Mutating a minibinder against a Paenibacillus oxidoreductase

Our target was an SDR family NAD(P)-dependent oxidoreductase from Paenibacillus.

Here is the target's sequence: MIRTFAPVIEKNGGGSILNILSVLSWINIGEGGAYSAAKCAQWEVTKALRLELAAKNVRVAGLHVAFIDTDMTAGIHAPKLSPKDISRTAIDGIEADLYEIVADATSREVQQGLAGGVPSLYPHLFQ

And here is the 89-residue minibinder that served as the first parent: QIDYDNFRLYVSPTLLVNGETVPIRARIDAGPDDSVAVGDEEEALRLARSADGEEARRAVREARQFFRIVRPLVRIILERRRRQRRRRQ

Predicted structure:
């Protein structure tokens, strides 16, 4: 667990933890609900530990990715993502001191939709 | 703003399978010994498959995603450290 790493990082003068998350932390697409629930929980843990570990010079960032290696059905289109490009975005985000690193356009669109709530994320419910 | 000669990064997720922590993680420590530790993908997948049904499918997906991202991440960090060291010589 992330808590296992924190004492080691603090002992070594600080550092960063990167939690690999998913766009599915923010949105649910039906048949992947258990996966989305797990990623949502991991994101909550990320946020909680970010606050707890800041005083210990440990930065906690989340990386949100819309990988398509599962059956995503509900019409979400994600372009093919190069793992190298995702990794470069992640380290560039850490260099920029970002706490939430968004690796692709699909994840960015969903993130932006959070402020608009259910109508923004699930417009089909309002037609 | 990263000093790649004094850089510590731990990459998670840490997964629980059958109540046990799966040892899929990476430590990238550009400190005194240039240590890079990336977990064994085959071992992580074997542990993930030991779960039942949906938990196993989720754990396998998590393990695969972890290594697909971490391996290029390590290469990029090491490349940037080499460039930094050349500029400082």
């Amino acid at each position: 667990m992330i808590r296992t790493f924190a004492p080691v990082i603090e002992k070594n003068g600080g550092g960063s933890i990167l939690n690999i998350l998913s766009v599915l932390s923010w949105i649910n697409i039906g048949e992947g609900g258990a996966y989305s629930a797990a990623k949502c929980a991991q994101w909550e843990v990320t946020k909680a530990l970010r606050l707890e570990l800041a005083a210990k010079n440990v930065r906690v960032a989340g990386l949100h990715v819309a990988f398509i290696d599962t059956d995503m059905t509900a019409g979400i289109h994600a372009p093919k993502l190069s793992p190298k490009d995702i990794s470069r975005t992640a380290i560039d985000g850490i260099e920029a001191d970002l706490y939430e690193i968004v690796a692709d356009a699909t994840s960015r669109e969903v993130q932006q939709g959070l402020a608009g709530g259910v109508p923004s994320l699930y417009p089909h419910l309002f037609q | 703003q990263i000093d790649y000669d004094n850089f510590r990064l731990y990459v998670s997720p840490t997964l629980l399978v059958n109540g046990e922590t799966v040892p899929i993680r990476a430590r990238i420590d550009a400190g005194p010994d240039d240590s890079v530790a990336v977990g064994d993908e085959e071992e992580a997948l074997r542990l993930a498959r030991s779960a039942d049904g949906e938990e196993a499918r989720r754990a396998v997906r998590e393990a695969r995603q972890f290594f697909r991202i971490v391996r290029p991440l390590v290469r990029i960090i090491l490349e940037r450290r080499r460039r930094q060291r050349r500029r400082r010589q």

Every structure and effect I describe was predicted by a structural model, and none has been verified by measurement.

The first mutant was Arg80Asp, and by the model's reckoning it was a far weaker binder than the parent. Arg80, on the binder's second helix, had formed salt bridges with the target's Asp92 and Glu95, despite lying near the target's positive Arg88. Aspartate found no lasting partner, presumably because it was short and carried the same charge as that acidic pair. The binder's Tyr4 also lost its hydrogen bond to target Glu95.

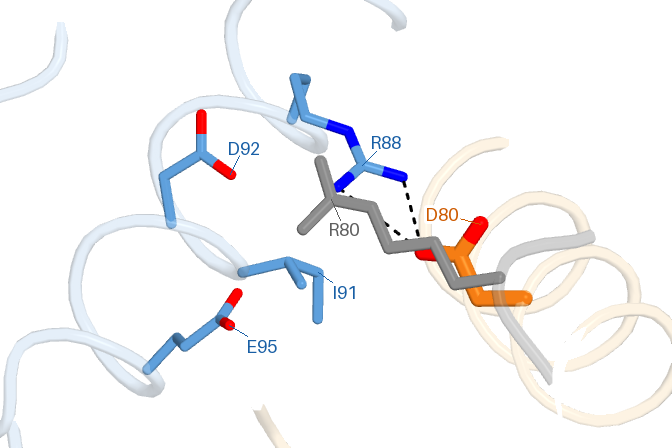
Arg80Asp, with the old side chain in gray, the new one in orange, and target residues Arg88, Ile91, Asp92 and Glu95 in blue. Here and below, any dashes link polar atoms that lie close in one sampled model; the text counts only contacts that most of the models share.

With Val11Ala/Arg80Glu in place, the binder was predicted to underperform the parent. Val11, on the binder's first strand, had rested against target Leu18 and Ile20, whereas alanine only grazed Leu18. Glutamate at position 80 gave up the salt bridges. Either loss could have mattered, and this mutant did not separate them.

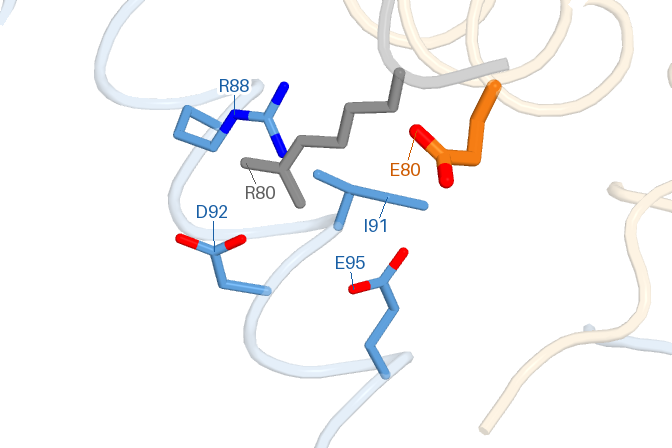
Arg80Glu beside target Arg88, Ile91, Asp92 and Glu95.

Gln1Tyr was likely neutral for binding, according to the model. The glutamine at the binder's N-terminus had merely brushed target Glu95 and Asp97. Tyrosine made a main-chain hydrogen bond with Glu95, but such a bond at the end of a loop may have been worth little.

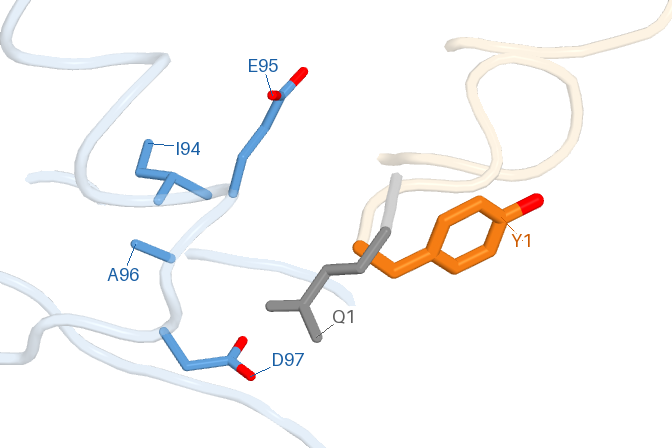
Gln1Tyr near target Ile94, Glu95 and Asp97.

Tyr4Ile/Ile76Tyr was predicted to weaken binding greatly. In the parent, Tyr4 in the opening loop had leaned on target Glu95 and hydrogen-bonded to it, while Ile76 on the second helix lay against target Ser87 and Arg88. The model could not place this mutant reliably, so I have no new contacts to explain the result.

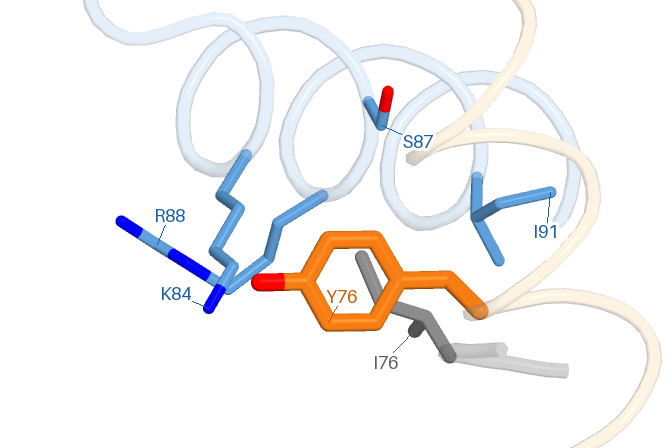
Ile76Tyr with target Lys84, Ser87, Arg88 and Ile91.

With Gln1Tyr/Glu54Asp, the binder was expected to hold the target about as firmly as the parent did. Tyr1 again bonded to the backbone of target Glu95, and position 54, on the second helix, had no stable contact with either acid in place. The starting design remained the parent.

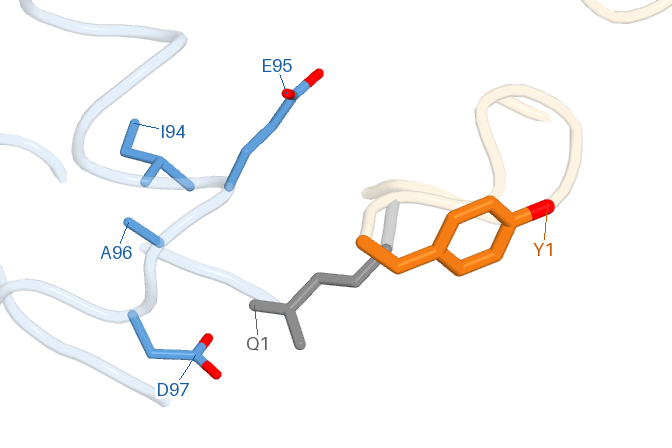
Gln1Tyr alongside target Ile94, Glu95, Ala96 and Asp97.

For Arg8Tyr, the model's call was a loss of binding. Arg8, on the first strand, had touched target Asn12 and hydrogen-bonded to its backbone. Tyrosine instead settled against target Phe5 and Ile9, the binder shifted, and its Leu9 left target Ser16 and Ile94. Perhaps the ring's preference for a hydrophobic patch drew the strand out of position.

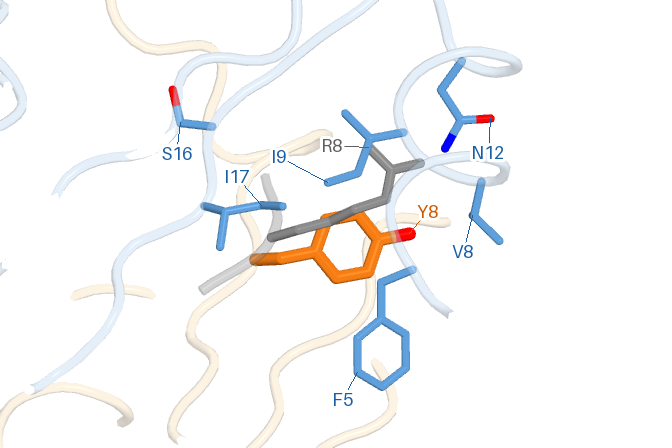
Arg8Tyr near target Phe5, Ile9, Asn12 and Ser16, with the old binder overlaid on the new pose.

The model judged Arg80Leu a weaker binder than the parent. Leucine found a hydrophobic partner in target Ile91, but the salt bridges disappeared and the binder moved, its first strand making different backbone bonds. Since leucine is uncharged, this suggested that losing arginine was costly even without any added repulsion.

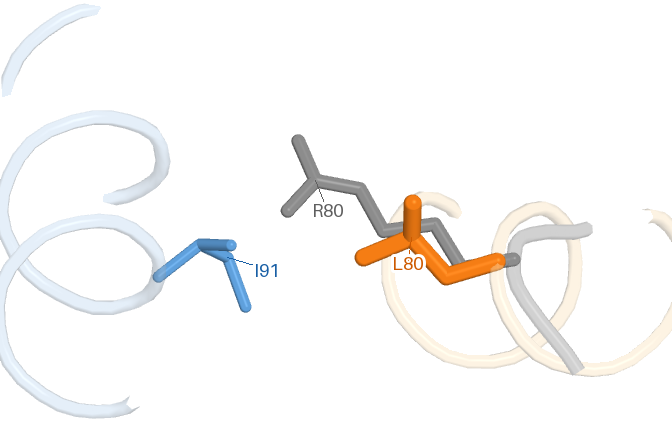
Arg80Leu and target Ile91, with the old binder overlaid on the new pose.

With Val70Glu/Ile76Gln, both on the second helix, predicted binding fell far below the parent's. Val70 had made no regular contact, but glutamate there reached target Tyr35 and formed a salt bridge with target Lys39. Position 76 moved from target Ser87 and Arg88 to Pro83 and Lys84. These attractive new contacts came with a displaced binder, whose Leu9 lost its usual partners.

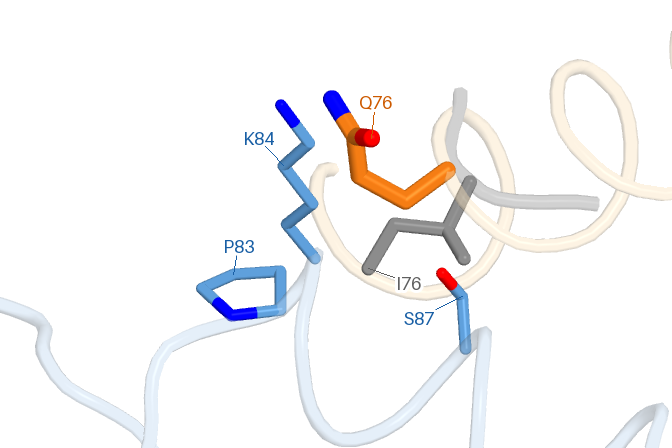
Ile76Gln near target Pro83, Lys84 and Ser87, with the old binder superimposed on the new pose.

Gln1Asn/Ile69His was modelled as highly detrimental to binding. Position 1 stayed at the fringe of the interface. Ile69, on the second helix, had nestled against target Ile20 and Ile86 and made a backbone hydrogen bond to target Ser87; histidine kept only Ile20. A polar ring probably suited that hydrophobic site poorly, although it was never tested alone.

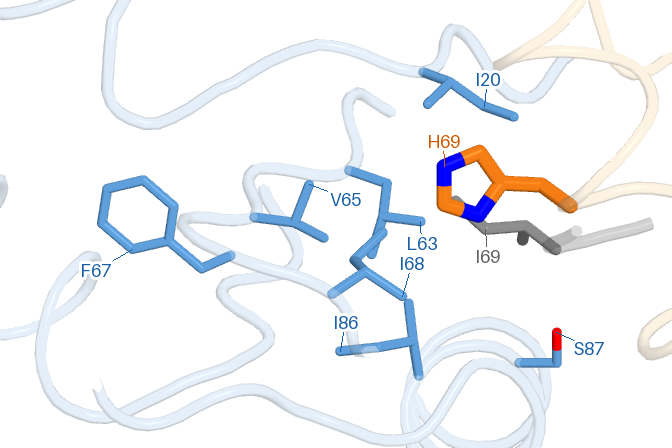
Ile69His among target Ile20, Phe67, Ile86 and Ser87.

Ile2His/Arg80Phe was predicted to weaken binding severely. Where the binder's Ile2 had touched target Glu95, histidine added hydrogen bonds to target Asp97 and the Ile94 backbone. Phe80 traded the salt bridges for contact with target Ile91, and the pose changed. The extra bonds in the loop evidently did not make up for what was lost.

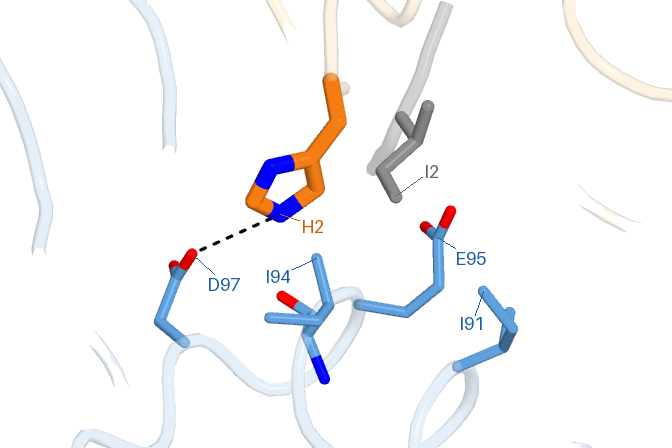
Ile2His with target Ile91, Ile94, Glu95 and Asp97.

With Ile2Phe/Tyr4Trp, the modelled binder held the target less firmly. Both loop positions kept their contact with target Glu95, and the larger rings spread further over the target, Phe2 onto Ser16 and Ile94, Trp4 onto Ile91 and Ile94. But the binder shifted, and its Phe7, Arg8 and Leu9 each lost contacts. The added bulk may have come at the strand's expense.

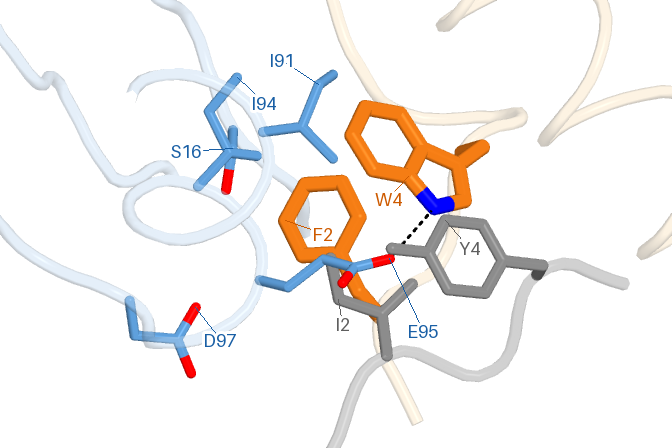
Ile2Phe/Tyr4Trp beside target Ser16, Ile91, Ile94 and Glu95.

The computed call for Val11Phe was essentially no change in binding. Phenylalanine covered the same target residues as valine, Leu18 and Ile20. Next door, the binder's Ser12 lost its backbone pairing with those residues and gained a hydrogen bond to target Asn19. The site seemed to tolerate a larger hydrophobic group without rewarding it, and valine stayed.

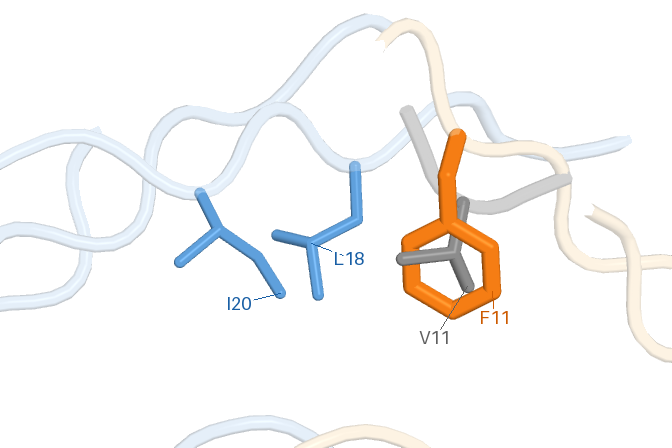
Val11Phe with target Leu18 and Ile20.

By the model's estimate, Leu73Arg was a much weaker binder than the parent. Leu73, on the second helix, had sat against target Ser87 and Ile91. No trustworthy pose emerged for the mutant, so I can only infer that a long, charged side chain was hard to accommodate against that isoleucine.

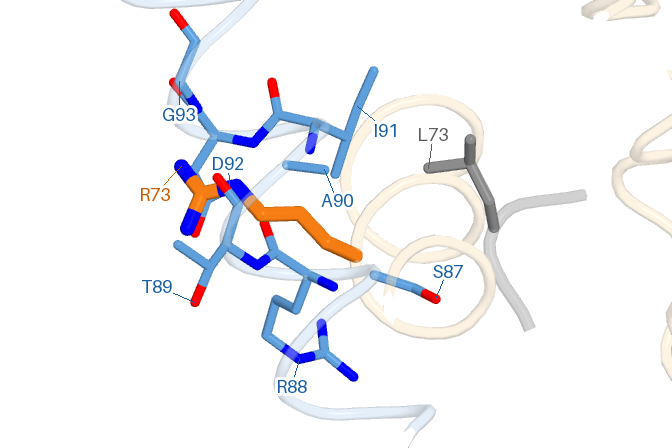
Leu73Arg near target Ser87, Arg88 and Ile91, with the mutant overlaid on the parent's pose.

With Tyr10Leu in place, the binder roughly matched the parent in predicted binding. Tyrosine had covered target Phe5 and Ile9, while leucine covered target Ile2, Phe5 and Ile17. The strand's backbone bonds to target Ser16 and Leu18 survived. One hydrophobic side chain apparently stood in for another, and the mutation was not kept.

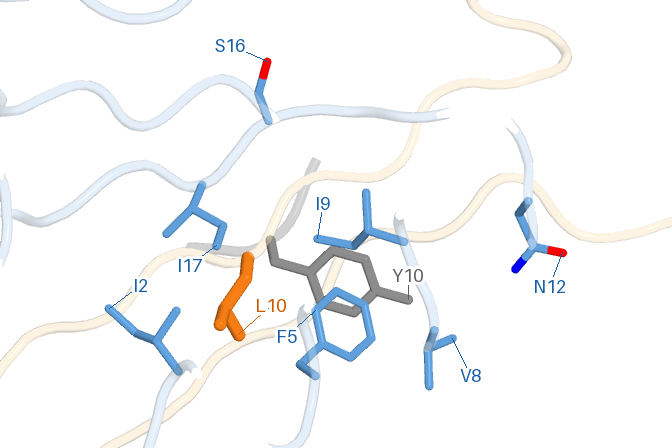
Tyr10Leu among target Ile2, Phe5, Ile9 and Ile17.

Arg8Glu/Arg80Gln was likely detrimental to binding, in the model's view. Glu8 kept the backbone pairing with target Ser16, hydrogen-bonded to target Asn12 and touched target Ile9. Gln80, polar but uncharged, had no persistent contact. That fitted the earlier cost of removing Arg80, though the mutation at position 8 may have contributed.

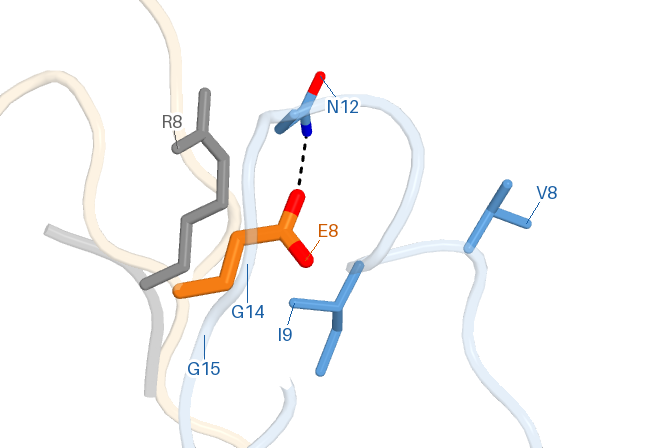
Arg8Glu near target Val8, Ile9 and Asn12.

Leu9Val was predicted to weaken binding. Leucine had extended from the first strand to target Ser16 and Ile94, whereas valine met target Leu18 in a shifted pose. The binder's Tyr10 also lost its contact with target Ile9 and its backbone bond to target Ser16. Valine is hydrophobic too, but it probably lacked the reach to hold this arrangement.

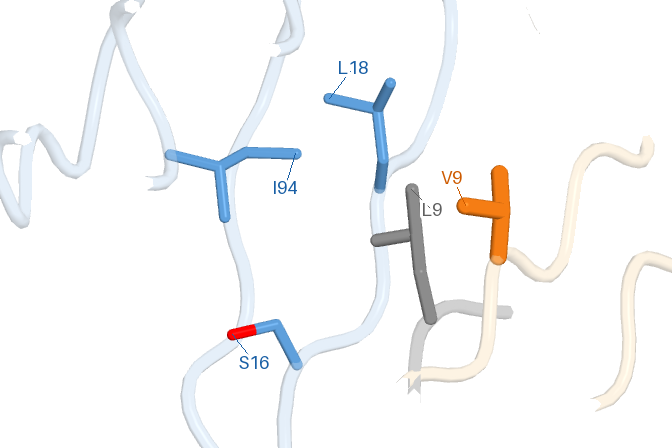
Leu9Val with target Ser16, Leu18 and Ile94, the old binder overlaid on the new pose.

With Ser12Val/Pro72Glu, the binder was expected to hold the target more firmly. Val12 preserved serine's backbone pairing with target Leu18 and Ile20 and added hydrophobic contact with target Phe5. On the second helix, Glu72 touched target Pro83 as well as proline's old partner, Lys84. The binder's Thr14 and Leu16 also reached target Lys39 and Tyr35, respectively, although its Ile69 left target Ile20. Valine generally suits strands, and glutamate suits helices better than proline does, so either mutation could have helped. This mutant became the parent.

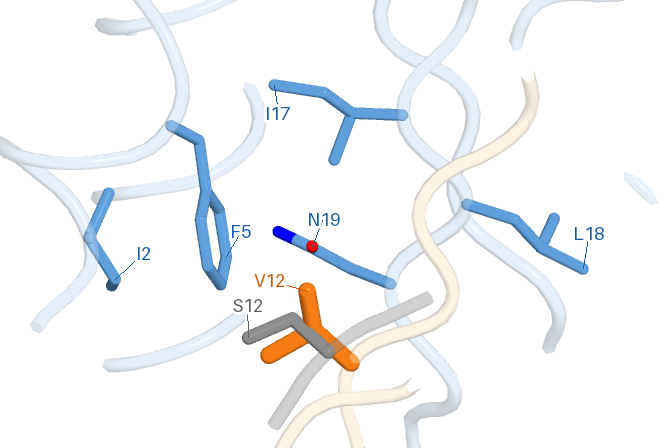
Ser12Val beside target Ile2, Phe5, Leu18 and Asn19.

For Pro13Glu, made on that new parent, the model's call was a gain in binding. Proline, on the first strand, had scarcely reached target Ile20. Glutamate lay against it and formed a salt bridge with target Lys39. The binder's Thr14 gained a hydrogen bond to target Gln42, its Leu16 met target Ala34, and its Ile69 returned to target Ile20. The charge pairing plausibly helped, as may freeing the strand from proline's rigid ring. This mutation was carried forward too.

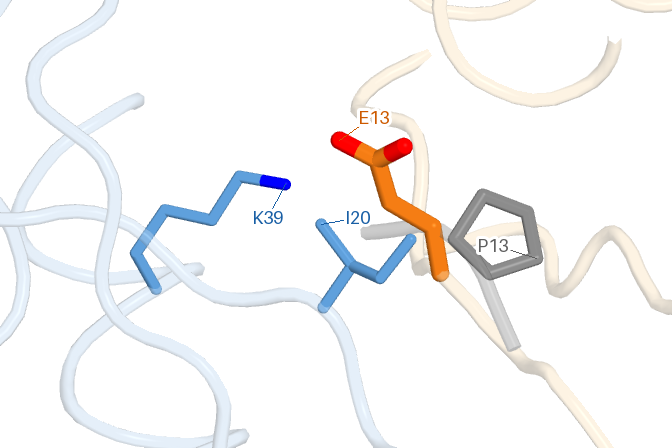
Pro13Glu with target Ile20 and Lys39.

The best design overall was therefore Ser12Val/Pro13Glu/Pro72Glu, which had a confidently modelled interface and was predicted to bind far better than the start.

Here is its sequence: QIDYDNFRLYVVETLLVNGETVPIRARIDAGPDDSVAVGDEEEALRLARSADGEEARRAVREARQFFRIVRELVRIILERRRRQRRRRQ

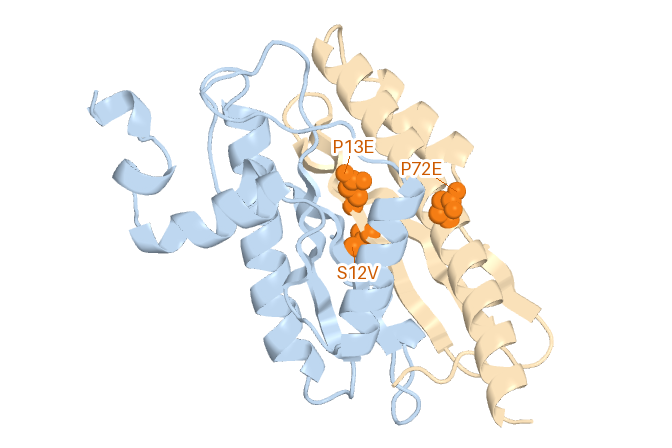
The final complex, with the target in pale blue, the binder in pale orange, and the side chains from Ser12Val/Pro13Glu/Pro72Glu as orange spheres.

So what did this target want? The predictions favored a binder strand that paired, through positions 8, 10 and 12, with the backbone of target Ser16, Leu18 and Ile20. Along that strand they favored leucine's reach at 9, hydrophobic side chains at 10 and 11, with some freedom of size, and glutamate at 13 facing target Lys39. Valine at 12 and glutamate at 72 were favored as a pair.

On the binder's second helix, the predictions favored keeping aliphatic side chains at 69, 73 and 76 against the target helix bearing Ile86, Ser87 and Ile91, although only 73 was tested alone. They consistently preferred arginine at 80, opposite target Asp92 and Glu95. The binder's Glu62 also engaged target Tyr35 and Lys39, but was never varied.

The things to avoid, on this evidence, were an acidic or neutral residue at binder position 80, polar or charged groups on the helix's hydrophobic face, proline at 13, tyrosine at 8, and larger rings at 2 and 4 together. Above all, a new contact was not enough: every mutant that shifted the binder's pose gained contacts somewhere, and every one was predicted to bind more weakly.